# Fitting an antibody Fv to a DUF4376 protein from Alcaligenes

A loop histidine, flanked by a leucine and acidic side chains, is the most distinctive residue of this site on a DUF4376 domain-containing protein from Alcaligenes. The binder is an antibody Fv. All structures and binding effects described here come from structure prediction, and none from a bench experiment.

Target: MNIRIDTSKLRTAATQLQEYKEAKIASLSAACRQAITAGFESSALGQPHLYPSKETDQLNLAGSVADSLMQGDDESWSTPFWCADLHEVWAMRDHTAAQIQQVGREAKTRILALMQHNAALAEQVQLAPDKPSIDQIIWEYPAA

Starting Fv: VH: DVQLQESGPSLVKPSQTLSLTCSVTGDSITNHFWSWIRKFPGNRLEYMGFVFRDGSTYYNPSLKSRISITRDTSKNQYYLDLNSVTTEDTATYYCANVAGTYWGQGTLVTVSA VL: DIVLTQSPATLSVTPGNSVSLSCRASQSVGKYLHWYQQKSHESPRLLIKYASTLMSGIPSRFSGSGSGTDFTLSINSVETEDFGMYFCQQSLNLNYTFGGGTKLEIK

The two are predicted to dock like this:
Amino acid sequence: MNIRIDTSKLRTAATQLQEYKEAKIASLSAACRQAITAGFESSALGQPHLYPSKETDQLNLAGSVADSLMQGDDESWSTPFWCADLHEVWAMRDHTAAQIQQVGREAKTRILALMQHNAALAEQVQLAPDKPSIDQIIWEYPAA
Amino acid sequence: DVQLQESGPSLVKPSQTLSLTCSVTGDSITNHFWSWIRKFPGNRLEYMGFVFRDGSTYYNPSLKSRISITRDTSKNQYYLDLNSVTTEDTATYYCANVAGTYWGQGTLVTVSA
Amino acid sequence: DIVLTQSPATLSVTPGNSVSLSCRASQSVGKYLHWYQQKSHESPRLLIKYASTLMSGIPSRFSGSGSGTDFTLSINSVETEDFGMYFCQQSLNLNYTFGGGTKLEIK
């Protein structure tokens, strides 16, 4: 049995503001996750194609990149990977090692950029002095 | 039910900039690839350029640096600017997705003094 | 530029007869060839994508065939609403081009 009073149970104006900040930060993190999983664009196949980025898609891409590194000097090596063309037609399309590695780098770069944007917005929320200032901080980022 | 509508002037003087707006309803413009296409007198169709989901663009080389395609995702609109027009730019201008399944109604732009 | 040459330029047909429209590409475009219809005062309508895939809502009397450089749009038993312009369009590279069109008119 502790004998210290847990001040987290006391609701002051400062505590209410911090709870509001934490709720806003959670909302921004949810928007970031949705942006990460919304898919992304790559021209690795010579034209823009859309790539899925749900969590299983991220794992499949990572696996394909890893496989390409184990086979990387074989110019005949390719892997099918699910993507859509400019006409929005989804299919398994063959990628060379260089192509799938480019897709992998672009996916990583996008995810990192989204995570850095989220961190910057969260910092702005923590520095905000009041609810109106917090409310002006919104998730705005280009879709994939 | 995605719908597209072109808007802008129907008459432009030579050497001016032709500016058109495509307003999109029924879906976010960030979910598709978009294009501008024009139809000249005599029924010749020409792709002018594309704007991709990441905001990057491709322009028909015949239009060189005269063309600019931009978008405003908050208004769900994308735009055509064609600089230094001549009477040869008289055409019906269409906005469409790249897949060709959604088209605006087209707007006739006449370039004359 | 990839040049698409459509022939004939004008095709006169009595309703009920069948027709074939030709599109020839200046270099191979594989199956990256699409067909549009445009009636007077209307926007283009995509009929067929990737040489032979009929779009949803297009009557089954329309069909497409070919690959590489030679492509055909066929209309079996032409109906009065089919009259208008027909364009082929290639998407092999980002510099998309259209053919010059074939006008389908009543004989």
């Amino acid at each position: 049995m502790n004998i210290r009073i847990d001040t987290s149970k006391l609701r002051t104006a400062a505590t209410q503001l911090q709870e509001y900040k934490e709720a806003k930060i959670a909302s921004l993190s949810a928007a970031c996750r949705q942006a990460i999983t919304a898919g992304f664009e790559s021209s690795a196949l010579g034209q823009p194609h859309l790539y899925p980025s749900k969590e299983t898609d991220q794992l499949n891409l990572a696996g394909s990149v890893a496989d390409s590194l184990m086979q990387g000097d074989d110019e005949s090596w390719s892997t099918p990977f699910w993507c859509a063309d400019l006409h929005e037609v989804w299919a398994m399309r063959d990628h060379t090692a260089a192509q799938i590695q480019q897709v992998g780098r672009e996916a990583k770069t996008r995810i990192l950029a989204l995570m850095q944007h989220n961190a910057a917005l969260a910092e702005q929320v923590q520095l905000a002095p009041d609810k109106p200032s917090i409310d002006q901080i919104i998730w705005e980022y280009p879709a994939a | 039910d995605v719908q597209l509508q072109e808007s802008g002037p129907s008459l432009v003087k030579p050497s001016q900039t032709l500016s058109l707006t495509c307003s999109v309803t029924g879906d976010s413009i960030t979910n598709h690839f978009w294009s501008w296409i024009r139809k000249f007198p005599g029924n010749r169709l020409e792709y002018m350029g594309f704007v991709f989901r990441d905001g990057s663009t491709y322009y028909n080389p015949s239009l060189k640096s005269r063309i600019s395609i931009t978008r405003d995702t908050s208004k769900n609109q994308y735009y055509l600017d064609l600089n230094s027009v001549t009477t040869e730019d008289t055409a019906t201008y269409y906005c469409a997705n790249v897949a060709g399944t959604y088209w605006g109604q087209g707007t006739l732009v006449t370039v004359s003094a | 530029d990839i040049v698409l040459t459509q022939s004939p330029a004008t095709l006169s047909v009595t309703p009920g007869n069948s027709v074939s429209l030709s599109c020839r590409a200046s270099q191979s475009v594989g199956k990256y060839l699409h067909w549009y219809q445009q009636k007077s005062h209307e926007s283009p309508r995509l009929l067929i994508k990737y040489a032979s895939t009929l779009m949803s809502g297009i009557p089954s009397r329309f069909s497409g065939s070919g690959s590489g450089t030679d492509f055909t749009l066929s209309i079996n038993s032409v109906e009065t609403e089919d009259f208008g312009m027909y364009f082929c369009q290639q998407s092999l590279n980002l510099n998309y081009t259209f053919g010059g069109g074939t006008k389908l008119e009543i004989k």

Numbering runs sequentially along each chain, without an antibody numbering scheme. Binder residues carry VH or VL, and all others belong to the target. Each design is built from the running best, initially the starting Fv, and compared with it.

## The Glu41 side and the loops around His87

The first design combines VH Phe33→Leu, VH Phe52→His and VH Arg53→Met, and is predicted to be damaging. Beforehand, VH Phe33 in CDR-H1 lies against Glu41, Pro48, Leu50 and Leu86. In CDR-H2, VH Phe52 covers Pro48 and Leu86, while VH Arg53 touches Leu50 and makes a backbone hydrogen bond with Glu41. The variant cannot be placed reliably. Reduced cover of this largely nonpolar patch may be responsible, but no replacement can be singled out.

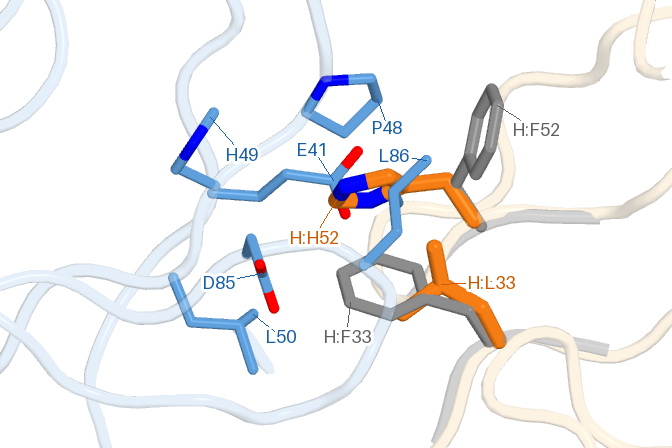
VH Phe33→Leu and VH Phe52→His laid onto the earlier pose near Glu41, Pro48, Leu50 and Leu86, with old side chains gray, new ones orange and target residues blue. Each close-up shows one of several predicted models, with close polar atoms joined by dashes; some don't hold up in repeat predictions, and the text doesn't count them.

VH Phe33→Trp alone is predicted to be strongly advantageous. The indole keeps Leu50 and Leu86, gives up Pro48, reaches His49 and Asp85, and hydrogen-bonds to Glu41. Tryptophan offers a broad face and an NH donor, which plausibly suits a spot where leucines adjoin a carboxylate. Although VH His32 loses its hydrogen bond to Glu88 in this model, the design becomes the running best.

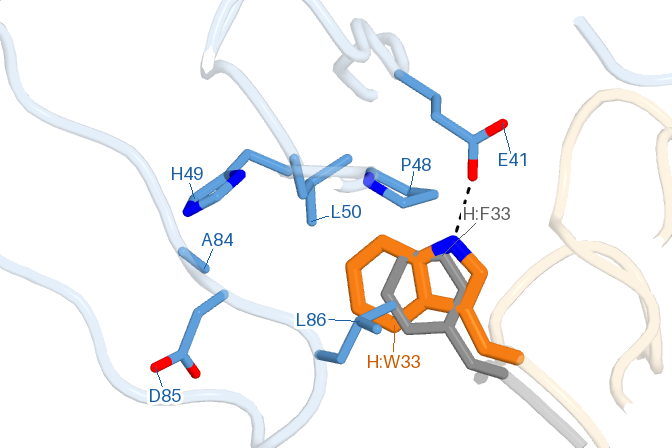
VH Phe33→Trp among Glu41, His49, Leu50, Asp85 and Leu86.

Together, VH Asp54→Asn, VL Leu92→Lys and VL Tyr96→Trp are predicted to be advantageous. VH Asp54 holds a negative charge close to Glu41, whereas the neutral amide hydrogen-bonds to it and still touches Ala144. In CDR-L3, VL Lys92 preserves the backbone hydrogen bond to Gln47. VL Trp96 gives up the tyrosine's hydrogen bond to His87 but covers both Leu86 and His87, and VL His34 and VL Ser91 gain hydrogen bonds to His87. Relief of charge repulsion and a better enclosed histidine could both contribute. All three replacements enter the running best.

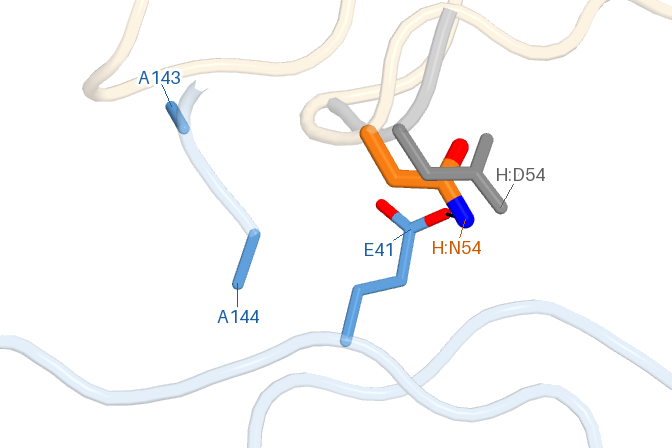
VH Asp54→Asn beside Glu41 and Ala144.

Large damage is predicted for VH Arg53→Tyr with VH Asn54→Gly and VH Ser56→His. In the running best, VH Arg53 and VH Asn54 hydrogen-bond to Glu41, which VH Ser56 only grazes. No dependable pose emerges for the variant. Glycine removes the amide and may loosen CDR-H2, though its share of the loss is unknown.

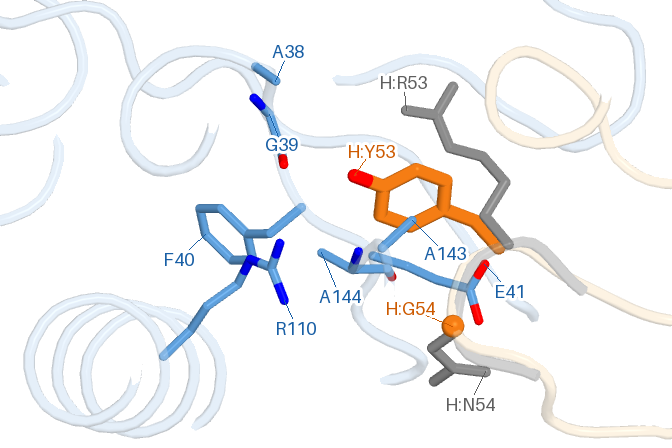
VH Arg53→Tyr and VH Asn54→Gly laid onto the earlier pose near Gly39, Phe40 and Glu41.

## Gln47 and the rim formed by Asp85, Glu88 and Val89

VL Leu94→Phe is predicted to be severely damaging. The leucine in CDR-L3 rests against Gln47, and the ring extends that contact to Pro48, which VH Trp33 now touches too. However, VL Lys92 loses its backbone hydrogen bond to Gln47, and VH Val98 leaves Leu86. The ring seems to gain surface by shifting its neighbours out of position.

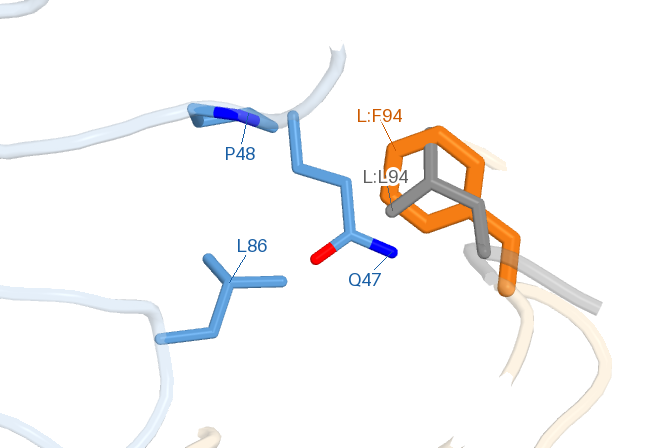
VL Leu94→Phe next to Gln47, Pro48 and Leu86.

VH His32→Lys is predicted to be tolerated, with essentially no change. The CDR-H1 histidine, which hydrogen-bonds to Glu88 again in the running best, gives way to a lysine that hardly reaches it. Opposite charges do not guarantee a salt bridge, and this hydrogen bond appears dispensable. The histidine stays.

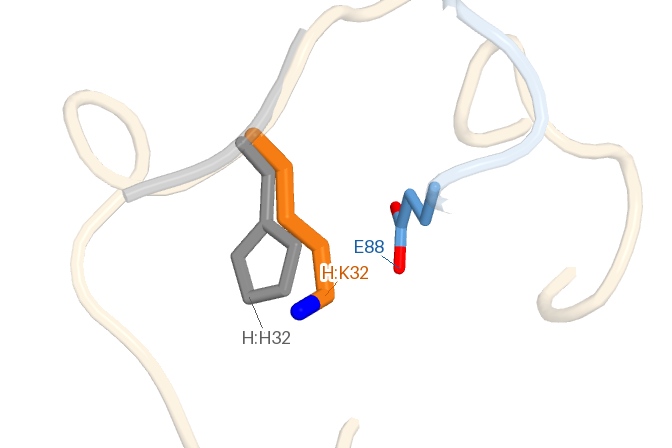
VH His32→Lys near Glu88.

For VL Tyr50→Glu, the predicted effect is damaging. This CDR-L2 tyrosine hydrogen-bonds to Asp85 and lays its ring against His87 and Val89. Glutamate loses all of that and brings its charge close to Asp85, so lost packing and repulsion are both likely causes.

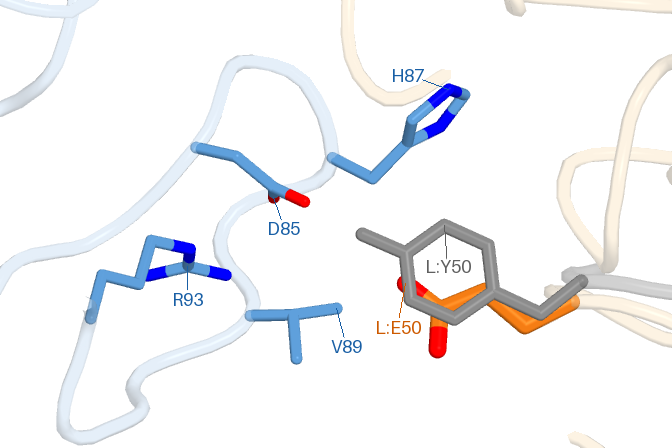
VL Tyr50→Glu facing Asp85, His87 and Val89.

The combination of VL Lys49→His, VL Asn93→Asp and VL Leu94→Ser is predicted to be highly damaging. Framework residue VL Lys49 leans on Val89, which the shorter histidine scarcely meets, and serine similarly gives up most of the contact VL Leu94 has with Gln47. VL Asp93 gains a backbone hydrogen bond to Gln47, which the asparagine only skims, but VL Lys92 loses its own. With one bond merely traded for another, thinner packing may explain the loss.

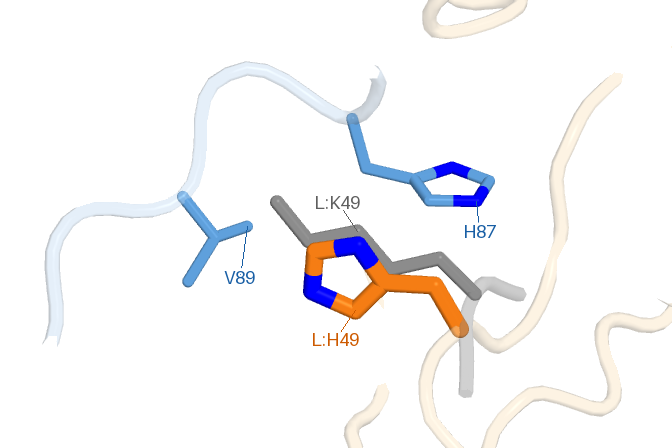
VL Lys49→His near His87 and Val89.

## The His87 pocket and its surrounding loops

VL His34→Arg is predicted to be very damaging. Like the CDR-L1 histidine, arginine both touches and hydrogen-bonds to His87. The difference lies next door, where VL Ser91 and VL Trp96 no longer sit snugly against His87. The longer, charged side chain probably disrupts a pocket that several residues build together.

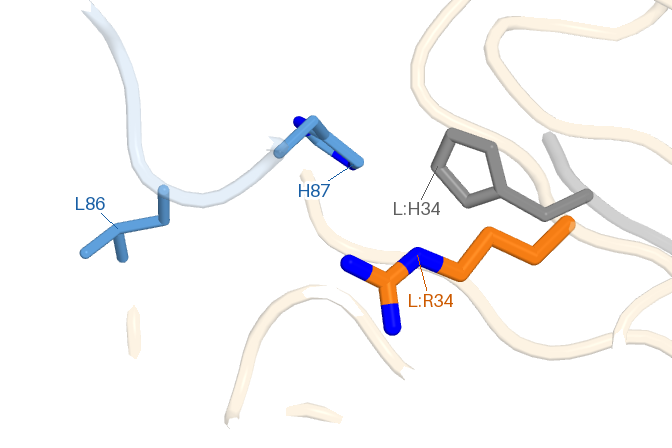
VL His34→Arg beside Leu86 and His87.

A design with VH Trp33→Tyr, VH Asn97→Tyr and VH Ala99→Ser is also predicted to be heavily damaging. It replaces the indole that links Glu41 to the leucine patch, along with two CDR-H3 residues: VH Asn97, at the fringe of Glu88, and VH Ala99, tucked against His87 and Glu88. The resulting pose is too uncertain to interpret. Added bulk or polarity near His87 is one possible cause.

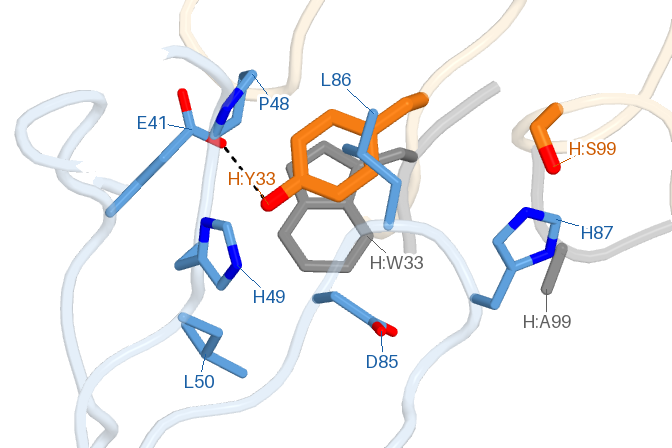
VH Trp33→Tyr and VH Ala99→Ser with Glu41, Leu50, Leu86 and His87.

VH Trp33→Leu, VH Val98→Trp and VL Leu94→Ile are together predicted to be severely damaging. In the running best, VH Trp33 and VH Val98 both meet Leu86, and VL Leu94 meets Gln47. No trustworthy arrangement is found for the variant. Leucine cannot donate the indole's hydrogen bond to Glu41, and tryptophan may not fit where valine does, but neither idea is tested separately.

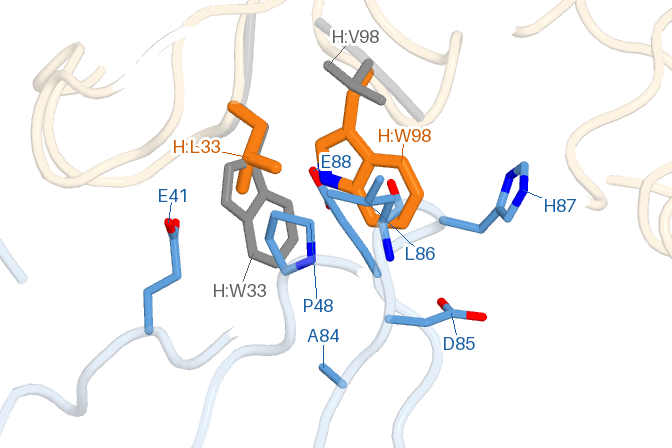
VH Trp33→Leu and VH Val98→Trp laid onto the earlier pose near Glu41, Leu86 and His87.

## Contacts spanning Glu41, Gln47 and Val89

Combining VH Asn54→Leu, VL Tyr50→Trp and VL Leu94→Thr is predicted to be strongly damaging. These remove the amide bonded to Glu41, enlarge the ring over His87 and Val89, and shorten the side chain against Gln47. With separate parts of the interface altered and no reliable pose, the contacts cannot identify the cause.

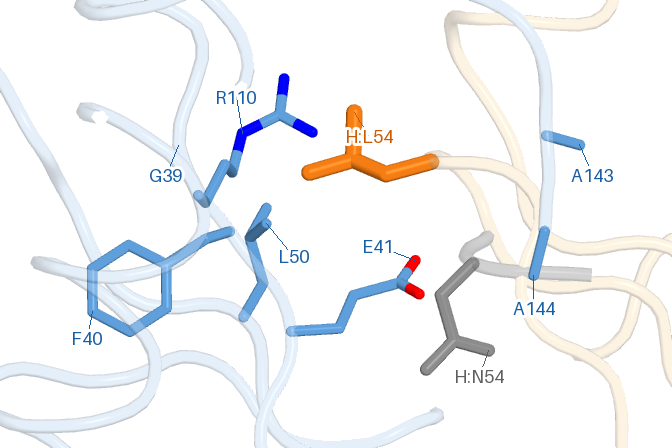
VH Asn54→Leu near Gly39, Phe40, Glu41 and Leu50.

The prediction for VH Asn97→Thr, VL Lys92→Ser and VL Leu94→Val is again very damaging. VH Asn97 has only a marginal contact with Glu88, while VL Lys92 and VL Leu94 hold Gln47 through a backbone bond and packing, respectively. The variant's placement is uncertain. Every design so far that replaces VL Leu94 fares much worse, suggesting that its shape matters, although only phenylalanine is tested alone.

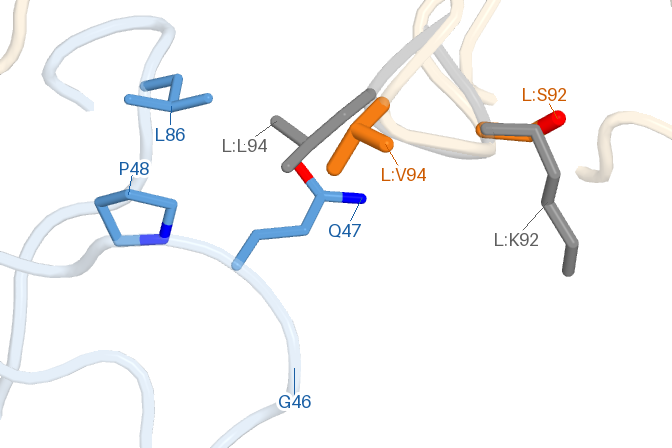
VL Leu94→Val and VL Lys92→Ser laid onto the earlier pose near Gln47 and Pro48.

VH Trp33→Ser, VH Asn54→Phe and VL Asn93→Arg are jointly predicted to be advantageous. Serine surrenders the indole's contacts, retaining only a faint touch on Leu86. VH Phe54, in place of the amide bonded to Glu41, spreads over Gly39, Phe40, Glu41 and Leu50. VL Arg93, like the asparagine, only brushes Gln47. New hydrogen bonds join VH Ser56 to Glu41 and VL Trp96 to Gln47, while VH Arg53 loses its backbone bond to Glu41 and VL Lys49 leaves Val89.

One reading is that aromatic cover of Leu50 moves from CDR-H1 to CDR-H2, with VH Ser56 taking over as the partner of Glu41. No replacement can claim the gain alone, and all three join the running best.

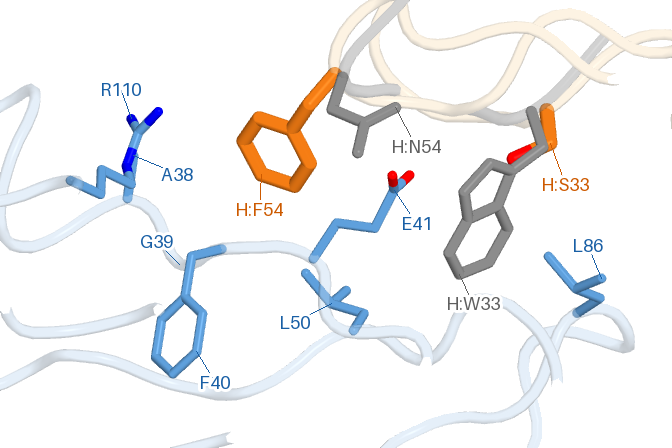
VH Asn54→Phe and VH Trp33→Ser with Gly39, Phe40, Glu41, Leu50 and Leu86.

## The Asp85 to Val89 segment

VH His32→Arg with VH Val98→Trp and VL Ser91→Leu is predicted to be highly damaging. In the running best, VH His32 hydrogen-bonds to Glu88, VH Val98 touches Leu86, and VL Ser91 bonds to both His87 and, through the backbone, Gln47. The variant has no convincing pose. All three side chains grow and the serine hydroxyl disappears, so crowding around Leu86 and His87 is a reasonable guess.

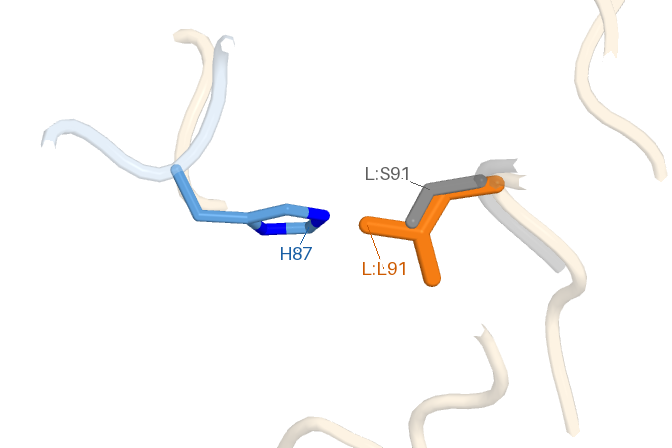
VL Ser91→Leu laid onto the earlier pose beside His87.

VL Tyr50→Phe is predicted to be tolerated, leaving things about level. The ring still covers His87 and Val89, the hydrogen bond to Asp85 goes with the hydroxyl, and VL Leu94 gains a backbone bond to Gln47. Set beside the glutamate result, this suggests that the ring matters more than the hydroxyl. The running best keeps tyrosine.

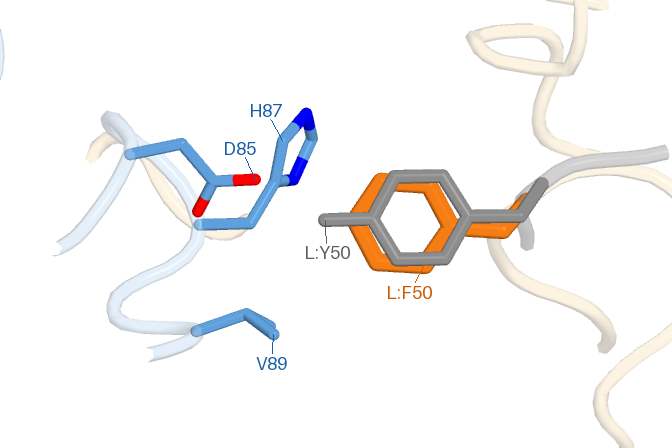
VL Tyr50→Phe against Asp85, His87 and Val89.

VH Gly55→Ala, VH Asn97→Leu and VL Tyr50→Arg are predicted to be severely damaging as a set. Neither residue at VH 55 has a stable target contact, and VH Leu97 loses the asparagine's slight touch on Glu88. VL Arg50 makes only glancing contact with His87 and Val89 and, despite its charge, does not keep the bond to Asp85. VH Arg53 regains its backbone bond to Glu41, but VH Val98 and VH Ala99 come away from Leu86 and His87. Losing the ring and disturbing CDR-H3 could each contribute.

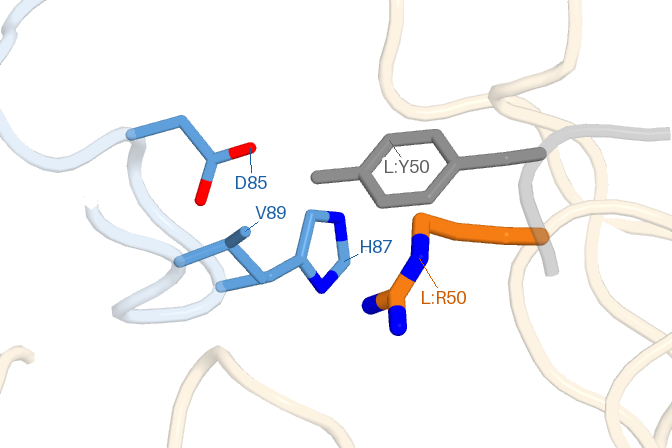
VL Tyr50→Arg near Asp85, His87 and Val89.

## The whole interface

The best design overall carries VH Ser33, VH Phe54, VL Lys92, VL Arg93 and VL Trp96. Its modelled interface is confident, and it is predicted to be strongly advantageous relative to the start.

Final Fv: VH: DVQLQESGPSLVKPSQTLSLTCSVTGDSITNHSWSWIRKFPGNRLEYMGFVFRFGSTYYNPSLKSRISITRDTSKNQYYLDLNSVTTEDTATYYCANVAGTYWGQGTLVTVSA VL: DIVLTQSPATLSVTPGNSVSLSCRASQSVGKYLHWYQQKSHESPRLLIKYASTLMSGIPSRFSGSGSGTDFTLSINSVETEDFGMYFCQQSKRLNWTFGGGTKLEIK

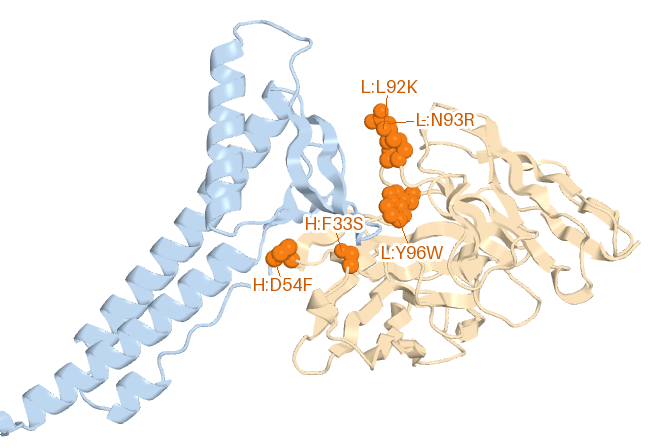
The final complex, with the target pale blue, the binder pale orange and side chains that differ from the start as orange spheres.

The predictions favor a close-fitting pocket for His87: histidine at VL 34 and serine at VL 91 for hydrogen bonds, tryptophan at VL 96, alanine at VH 99, and tyrosine or phenylalanine at VL 50, which also covers Val89. Next to it, Leu86 is served by nonpolar VH Phe52 and VH Val98, and Gln47 by VL Leu94 and backbone bonds from CDR-L3.

Around Glu41 and Leu50, they favor an aromatic face plus a neutral hydrogen-bond donor, supplied either by VH Trp33 or by VH Phe54 with VH Ser56 alongside VH Ser33. The hydrogen bonds to Glu88 and Asp85 look less important. The predictions argue against acidic side chains facing Asp85 and probably Glu41, against extra bulk in the His87 pocket, and against replacing VL Leu94.